Refining a nanobody against a VOC domain-containing protein

The target is a VOC domain-containing protein, possibly one domain of it: MPVTGPDFVSLQVRDLDAAQAFYEQYLGLVRSQAGPPHAVVFETKPIAFALRDVVPGTDLASVAQPGIGAAIWLHGTGVQAIHDALVADGHTIVSAPVDGPFGRTFTFADPDGYHVTLHDRA

The starting nanobody, numbered sequentially along its chain, is: QVQLQESGGGLVQPGGSLTLSCAASGYTDIALADGWFRQAPGKENEGVAAIMVSVGRTTYADSVKGRFTISRDNAKDTVYLRMNSLKPEDTAIYYCASQVENRKTGEFTVYWGQGTQVTVSS

The predicted pose of the binder on its target:
Amino acid sequence: MPVTGPDFVSLQVRDLDAAQAFYEQYLGLVRSQAGPPHAVVFETKPIAFALRDVVPGTDLASVAQPGIGAAIWLHGTGVQAIHDALVADGHTIVSAPVDGPFGRTFTFADPDGYHVTLHDRA
Amino acid sequence: QVQLQESGGGLVQPGGSLTLSCAASGYTDIALADGWFRQAPGKENEGVAAIMVSVGRTTYADSVKGRFTISRDNAKDTVYLRMNSLKPEDTAIYYCASQVENRKTGEFTVYWGQGTQVTVSS
């Protein structure tokens, strides 16, 4: 099989430092020390998750929900605590927490408007 | 409105096998995931197994790995739990659940069946 599947995900963001701080503060992601200067690559599994500067010619600021039509699901622990911290600081919750086949699951909008779903069942 | 109906429960001896079924109807969208949960008297509801509807990826509670198999017939909207090597501690009411995402709002709703009793006793 020549293609083995998804290898990494990269999000274009309007303010790389602000986006890095958001994901580090709320999701506890750890930046890899090896990466290009225009991107932040996090040490995540099973694939790398990264943020990068907007590609020249892209007007991300005019887009209300970047990445619409794609689903970004992240697995972790402490899902309720992450939700509560986001709410306390006034961040947007797209879908409130539910308990179901994915465990405790909710969706938030990140600083650029990407919808990100967190769940705690591996 | 989504309706879930479990069947296949009953009394079985230790070491025996049962297959539970959960027939779903009334979806306006395809469910994201289906799962089986169980509740023994005096105990909390425990997630047993889950299956992602579109891709078929499965997860299991550690207590049932290697003994239980979840599967789904997408043409019939029916999810199954094949339970082998049953133990007295598997005695519980088993519930199926289906997590659905609203296409317009992104909101999650989890629908539950009414439950089917499984009793493992000699």

All structures here are computed, and the binding outcomes are judged from those models rather than measured.

Would you expect D34Y and G35D to loosen the starting nanobody's hold on the target? Prediction: yes, it loosens. In the starting design, our parent, CDR1 residues Asp34 and Gly35 only graze the target's Pro101. The variant has no reliable pose, so its contacts are unknown. A large ring and a new carboxylate may be hard to fit beside that nonpolar proline, but neither replacement can be blamed alone. The parent stays.

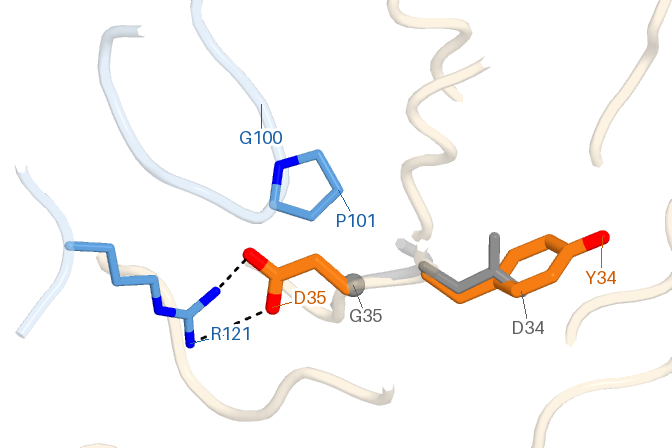
D34Y and G35D near the target's Gly100, Pro101 and Arg121, with old side chains in gray, new ones in orange and target residues in blue. The close-ups each come from a single predicted structure, whose polar contacts are dashed; the discussion ignores those that don't recur across predictions.

What is the expected effect of L32M with D34G? Prediction: diminished binding. The parent's Leu32, in CDR1, rests against the target's Trp73 and Phe102, while its Asp34 brushes Pro101. The variant cannot be placed with confidence. Methionine is hydrophobic but more flexible than leucine, and glycine frees the backbone, so the pair may make the loop less well ordered. Both are dropped.

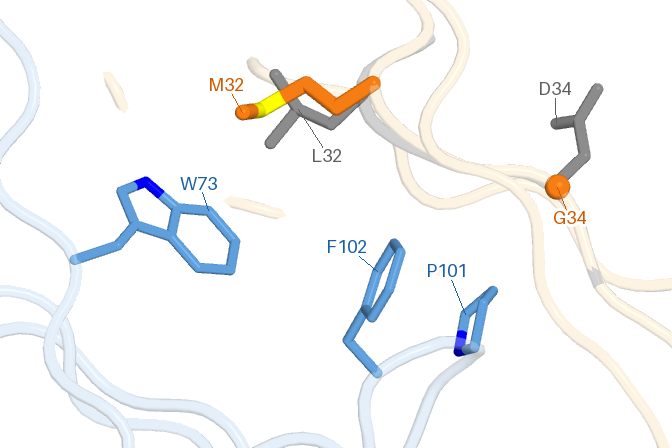
L32M and D34G near the target's Trp73, Pro101 and Phe102.

After V110K, does the nanobody bind more or less avidly? Prediction: less avidly, it seems. Val110 in CDR3 lies against the target's Val98 and Gly100, and with lysine there the model finds no dependable pose. A short hydrophobic side chain suits that surface, whereas lysine probably brings a charge that is costly to bury. Valine stays.

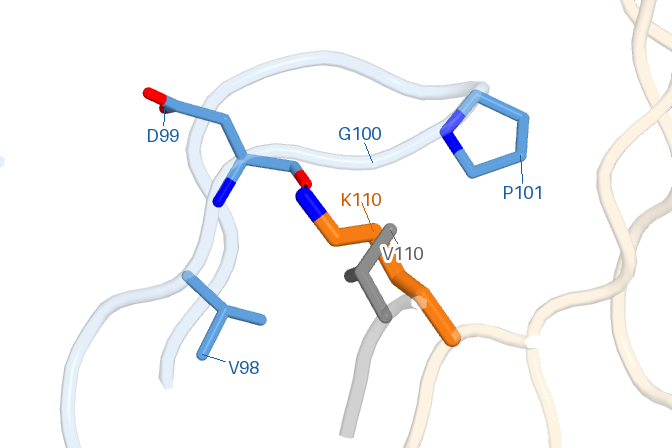
V110K beside the target's Val98, Asp99, Gly100 and Pro101.

Would you expect A33D to weaken the nanobody's grip? Prediction: yes, it weakens. The methyl group of Ala33 in CDR1 nestles against the target's Pro101 and Phe102, and the aspartate variant has no convincing placement. Neither ring offers a carboxylate a good hydrogen-bond partner, so aspartate would likely give up water for little return. The parent keeps alanine.

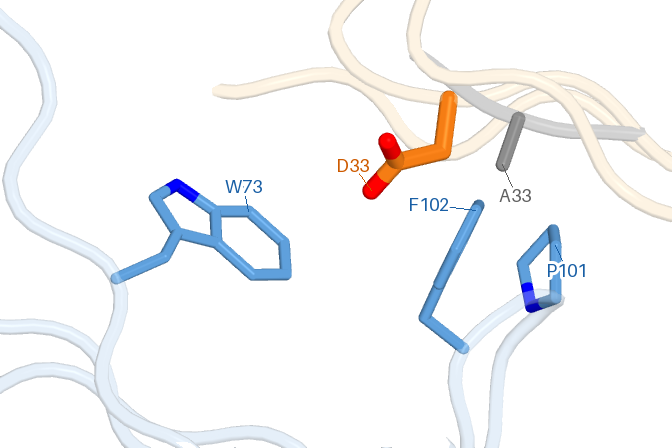
A33D beside the target's Trp73, Pro101 and Phe102.

What should A50E and F108S together do to binding? Prediction: they should diminish it. Ala50 in CDR2 sits on the target's Pro101. Phe108 in CDR3 spreads over the target's Trp73, Ser95, Val98, Thr105 and Thr117, with a backbone hydrogen bond to Ser95. No trustworthy pose emerges for the variant. Putting a charge by the proline or removing the broad aromatic ring could each account for that, and neither replacement is kept.

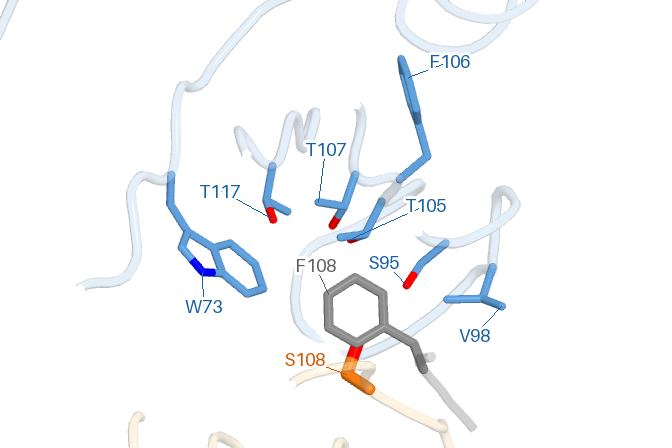
F108S among the target's Trp73, Ser95, Val98, Thr105, Phe106, Thr107 and Thr117.

With R103K, is the target bound more or less avidly? Prediction: far more avidly, it seems. Neither arginine nor lysine at this CDR3 position makes lasting contact with the target, yet the interface shifts. The binder's Ala50 and Thr59 gain packing on the target's Phe102, and its Met52 reaches Trp73. Meanwhile, the binder's Leu32 and Gln99 lose their packing on Phe102, and Phe108 leaves Trp73.

The positive charge is conserved, so the effect may come indirectly through the shape of the loop, though the contacts do not show how. This variant becomes the parent.

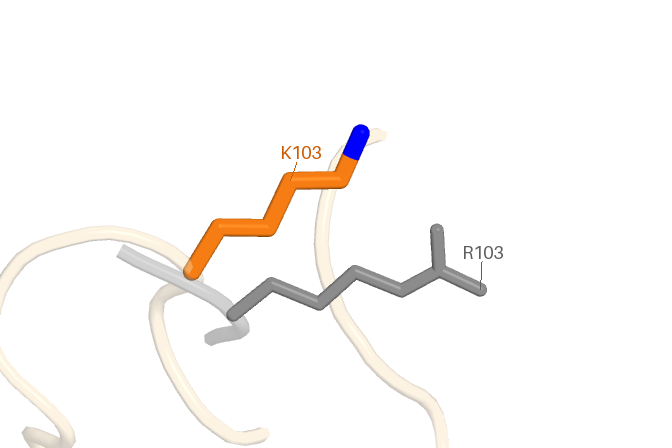
R103K, with no target residue near enough to draw.

Would you expect G106L to loosen the new parent's hold? Prediction: yes, it loosens greatly. Gly106 in CDR3 makes a backbone hydrogen bond to the target's Ser95, and the leucine variant yields no reliable pose. Leucine has the backbone groups to make the same bond, so the old contact does not explain the loss. The replacement is set aside.

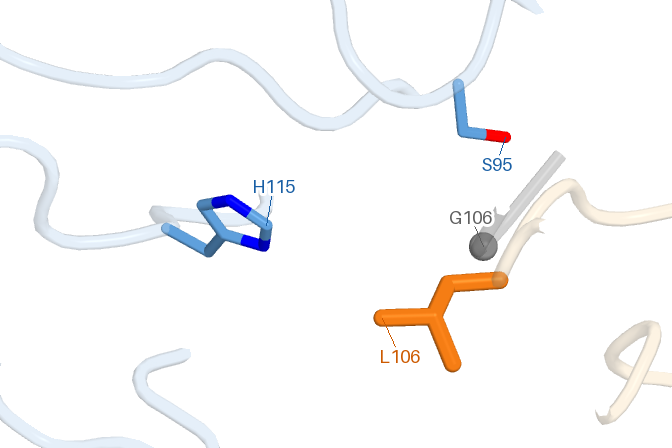
G106L near the target's Ser95 and His115.

What effect is expected from A33L with G35E? Prediction: greatly diminished binding. In the parent's CDR1, Ala33 fits against the target's Pro101 and Phe102, and Gly35 just skims Pro101. The variant's placement is uncertain. Leucine keeps the nonpolar character but needs more room, and glutamate adds both bulk and charge, so crowding around the target's proline is a plausible cause. The parent is unchanged.

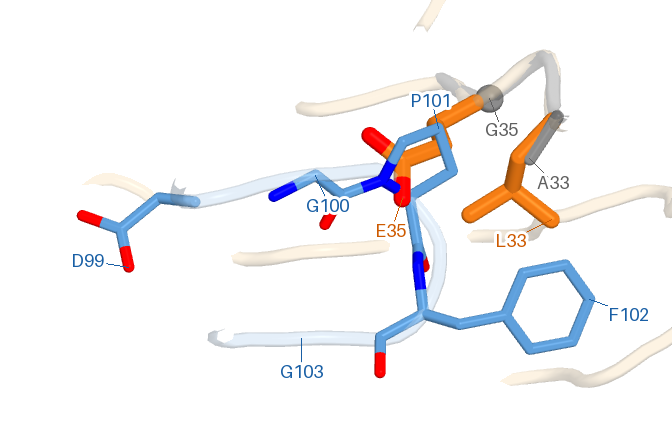
A33L and G35E, laid onto the parent's pose, near the target's Asp99, Gly100, Pro101, Phe102 and Gly103.

After R57M and F108I, is binding more or less avid? Prediction: much less avid, it seems. Arg57 in CDR2 lightly touches the target's Phe102 and Ala122, and methionine only grazes Phe102. The bigger change is in CDR3, where Phe108 covers the target's Ser95, Val98, Thr105 and Phe106, but isoleucine packs against Val98 alone. The binder's Leu32 also loses its packing on Trp73.

A branched side chain probably cannot span the patch as a flat ring does, although the two replacements are not tested apart. Both are discarded.

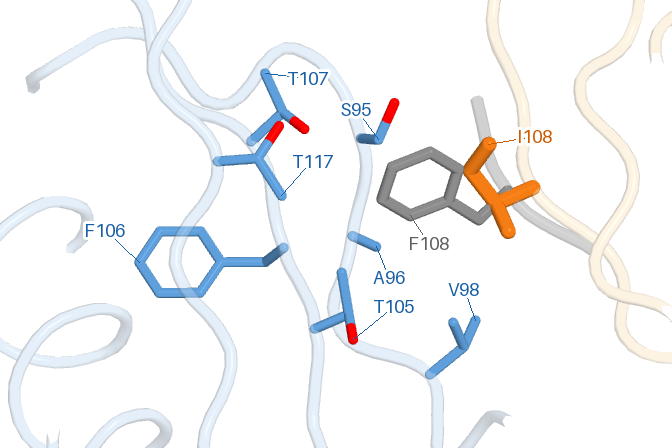
F108I among the target's Ser95, Ala96, Val98, Thr105, Phe106, Thr107 and Thr117.

Would you expect G106S with F108L to slacken the nanobody's grip? Prediction: yes, by a lot. The binder's Ser106 only brushes the target's Val94, Ser95 and His115, without the backbone hydrogen bond glycine made to Ser95. Leu108 does bond to Ser95 through its backbone and packs against Ser95 and Thr105, but it loses the ring's packing on Val98 and Phe106. This again suggests that hydrophobicity alone is not enough at position 108, though the serine may share the blame. The parent stands.

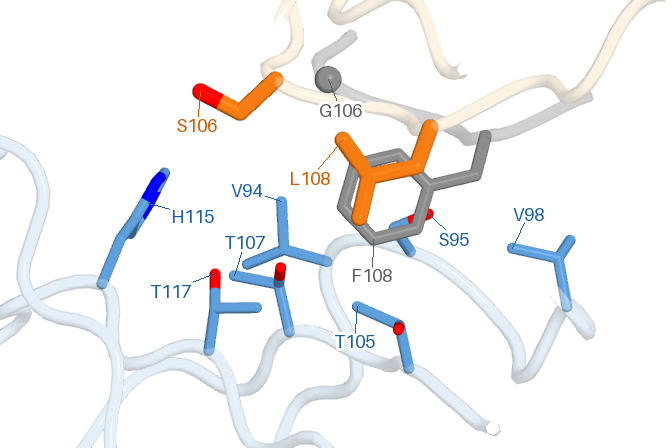
G106S and F108L near the target's Val94, Ser95, Val98, Thr105, Thr107, His115 and Thr117.

What is the expected effect of R57W and E107V? Prediction: essentially none. Tryptophan at CDR2 position 57 packs against the target's Phe102, which arginine merely grazed. Valine at CDR3 position 107 stays as lightly in touch with the target's Val94 and Ser95 as glutamate was. The new aromatic contact either adds little or is offset by the other replacement, and neither is carried forward.

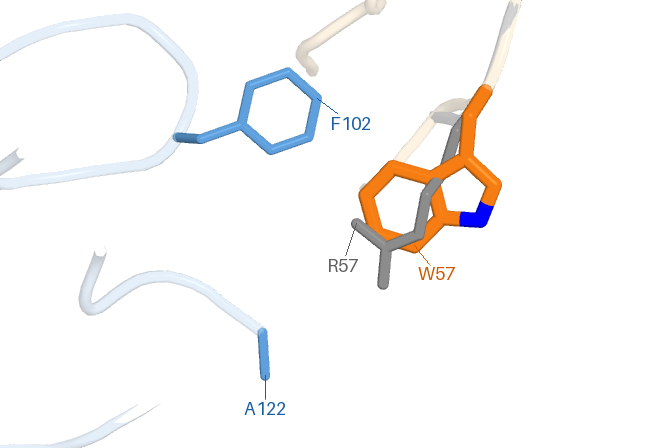
R57W near the target's Phe102 and Ala122.

Following A50V and G106A, does the nanobody bind more or less avidly? Prediction: far less avidly, it seems. The parent's Ala50 is tucked against the target's Pro101 and Phe102, and its Gly106 hydrogen-bonds to Ser95 through the backbone. The variant has no dependable pose. Valine's extra methyl groups may crowd the two target rings, but the alanine at position 106 could also be responsible. Both are dropped.

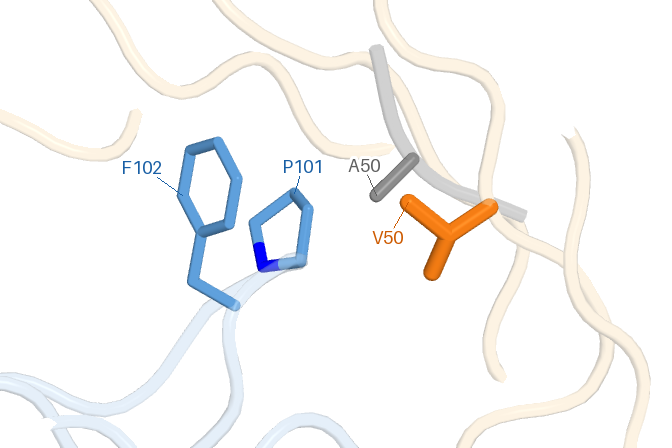
A50V beside the target's Pro101 and Phe102.

Would you expect R57Y with G106L to loosen the hold on the target? Prediction: no, it tightens. The binder's Tyr57 packs against the target's Phe102, where arginine only brushed it. Leu106 keeps the backbone hydrogen bond to the target's Ser95 and adds a hydrophobic contact with Val94.

The same leucine fared very poorly alone, so its effect depends on context. Tyrosine may help settle a pose in which leucine can reach Val94, but it is not tried by itself, and the gain belongs to the pair. This variant becomes the parent.

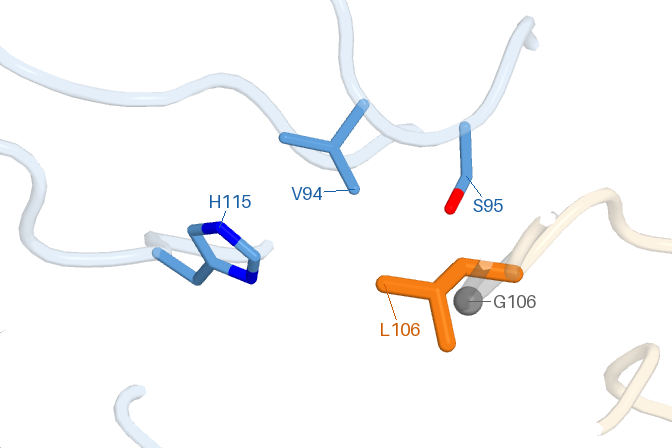
G106L beside the target's Val94, Ser95 and His115.

What should A31N do to binding? Prediction: it should have no real effect. Neither alanine nor asparagine at this CDR1 position stays in contact with the target, so the added amide presumably has nothing there to bond with. The parent keeps alanine.

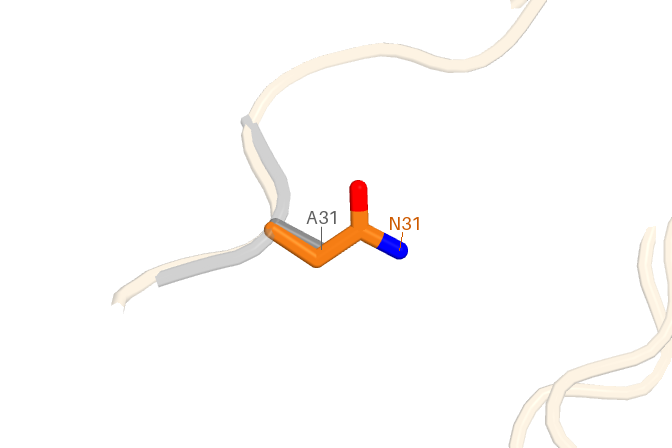
A31N, with no target residue close enough to show.

After E101Q and E107Q, is the target held more or less avidly? Prediction: more avidly, it seems. Both replacements turn a CDR3 carboxylate into a neutral amide. The binder's Glu101 has no stable contact, and Gln101 just reaches the target's Ser95. Glu107 only skims Ser95, whereas Gln107 hydrogen-bonds to the backbone of the target's Val94 and Ala96. The binder's Phe108 gives up its packing on the target's Phe106.

Unlike glutamate, glutamine can donate hydrogen bonds to backbone carbonyls, which may explain the gain. Removing negative charge could also help, and the replacements are not separated. Both enter the parent.

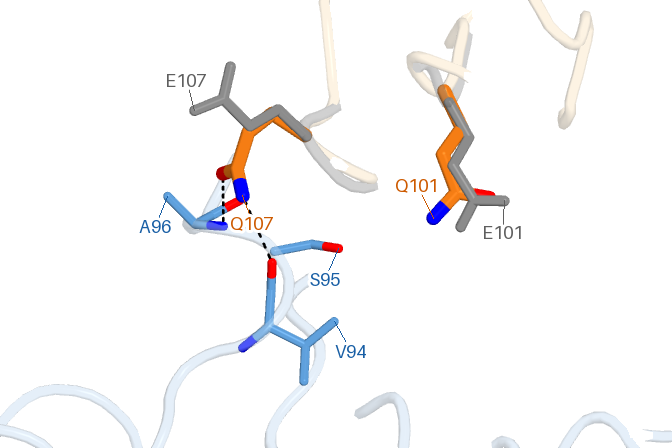
E101Q and E107Q near the target's Val94, Ser95 and Ala96.

Would you expect Y57P to weaken the nanobody's hold? Prediction: no, the hold is about the same. Proline in CDR2 only grazes the target's Phe102, against which tyrosine packed. Elsewhere, the binder's Phe108 regains the target's Phe106, while its Gln99 loses packing on Val98. The aromatic contact at position 57 therefore appears dispensable in this parent. With nothing gained, tyrosine stays.

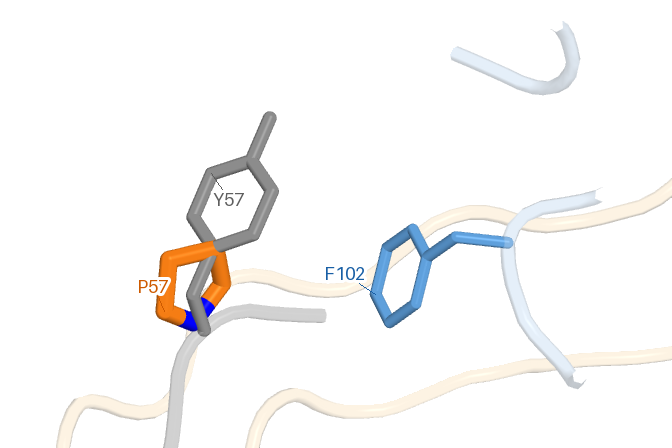
Y57P beside the target's Phe102.

The best design carries R57Y, E101Q, R103K, G106L and E107Q, has a confidently modelled interface, and is predicted to bind far better than the start: QVQLQESGGGLVQPGGSLTLSCAASGYTDIALADGWFRQAPGKENEGVAAIMVSVGYTTYADSVKGRFTISRDNAKDTVYLRMNSLKPEDTAIYYCASQVQNKKTLQFTVYWGQGTQVTVSS

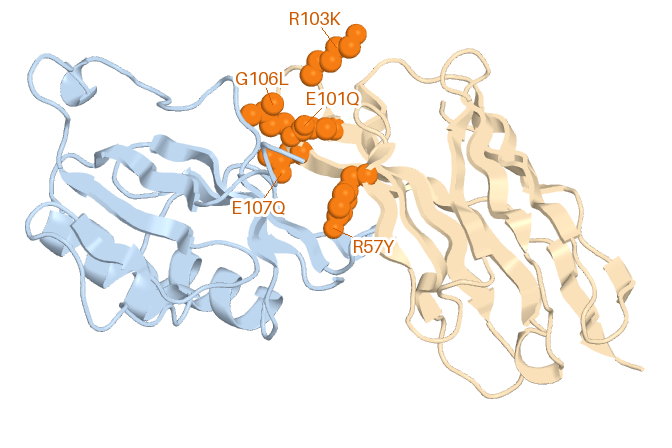
The final complex, with the target in pale blue, the binder in pale orange and side chains that differ from the start as orange spheres.

The predictions favor a close, mostly nonpolar fit around the target's Pro101 and Phe102. The binder's Ala33 and Ala50 touch both rings, and Phe37 and Gln99 also pack against the proline. Its Met52 bridges Trp73 and Phe102, while Thr59 rests on Phe102 and hydrogen-bonds to the backbone of Ala122. Nearby, the backbone of framework Val48 bonds to the target's Arg121. Binder position 57 is more forgiving, accepting tyrosine or proline.

Along the target's stretch from Val94 to Val98, the models favor an aromatic ring at binder position 108, hydrophobic valine at 110 and an amide at 107 that can bond to the target's backbone. Leucine at 106 covers Val94 and keeps the bond to Ser95, but it first helps only alongside a replacement at 57. Lysine is strongly preferred to arginine at binder position 103, despite making no steady contact.

The predictions argue against charge at binder positions 33 and 110. Less certainly, because these replacements come in pairs, they also argue against bulk or charge at 35 and 50, and against giving up the ring of Phe108.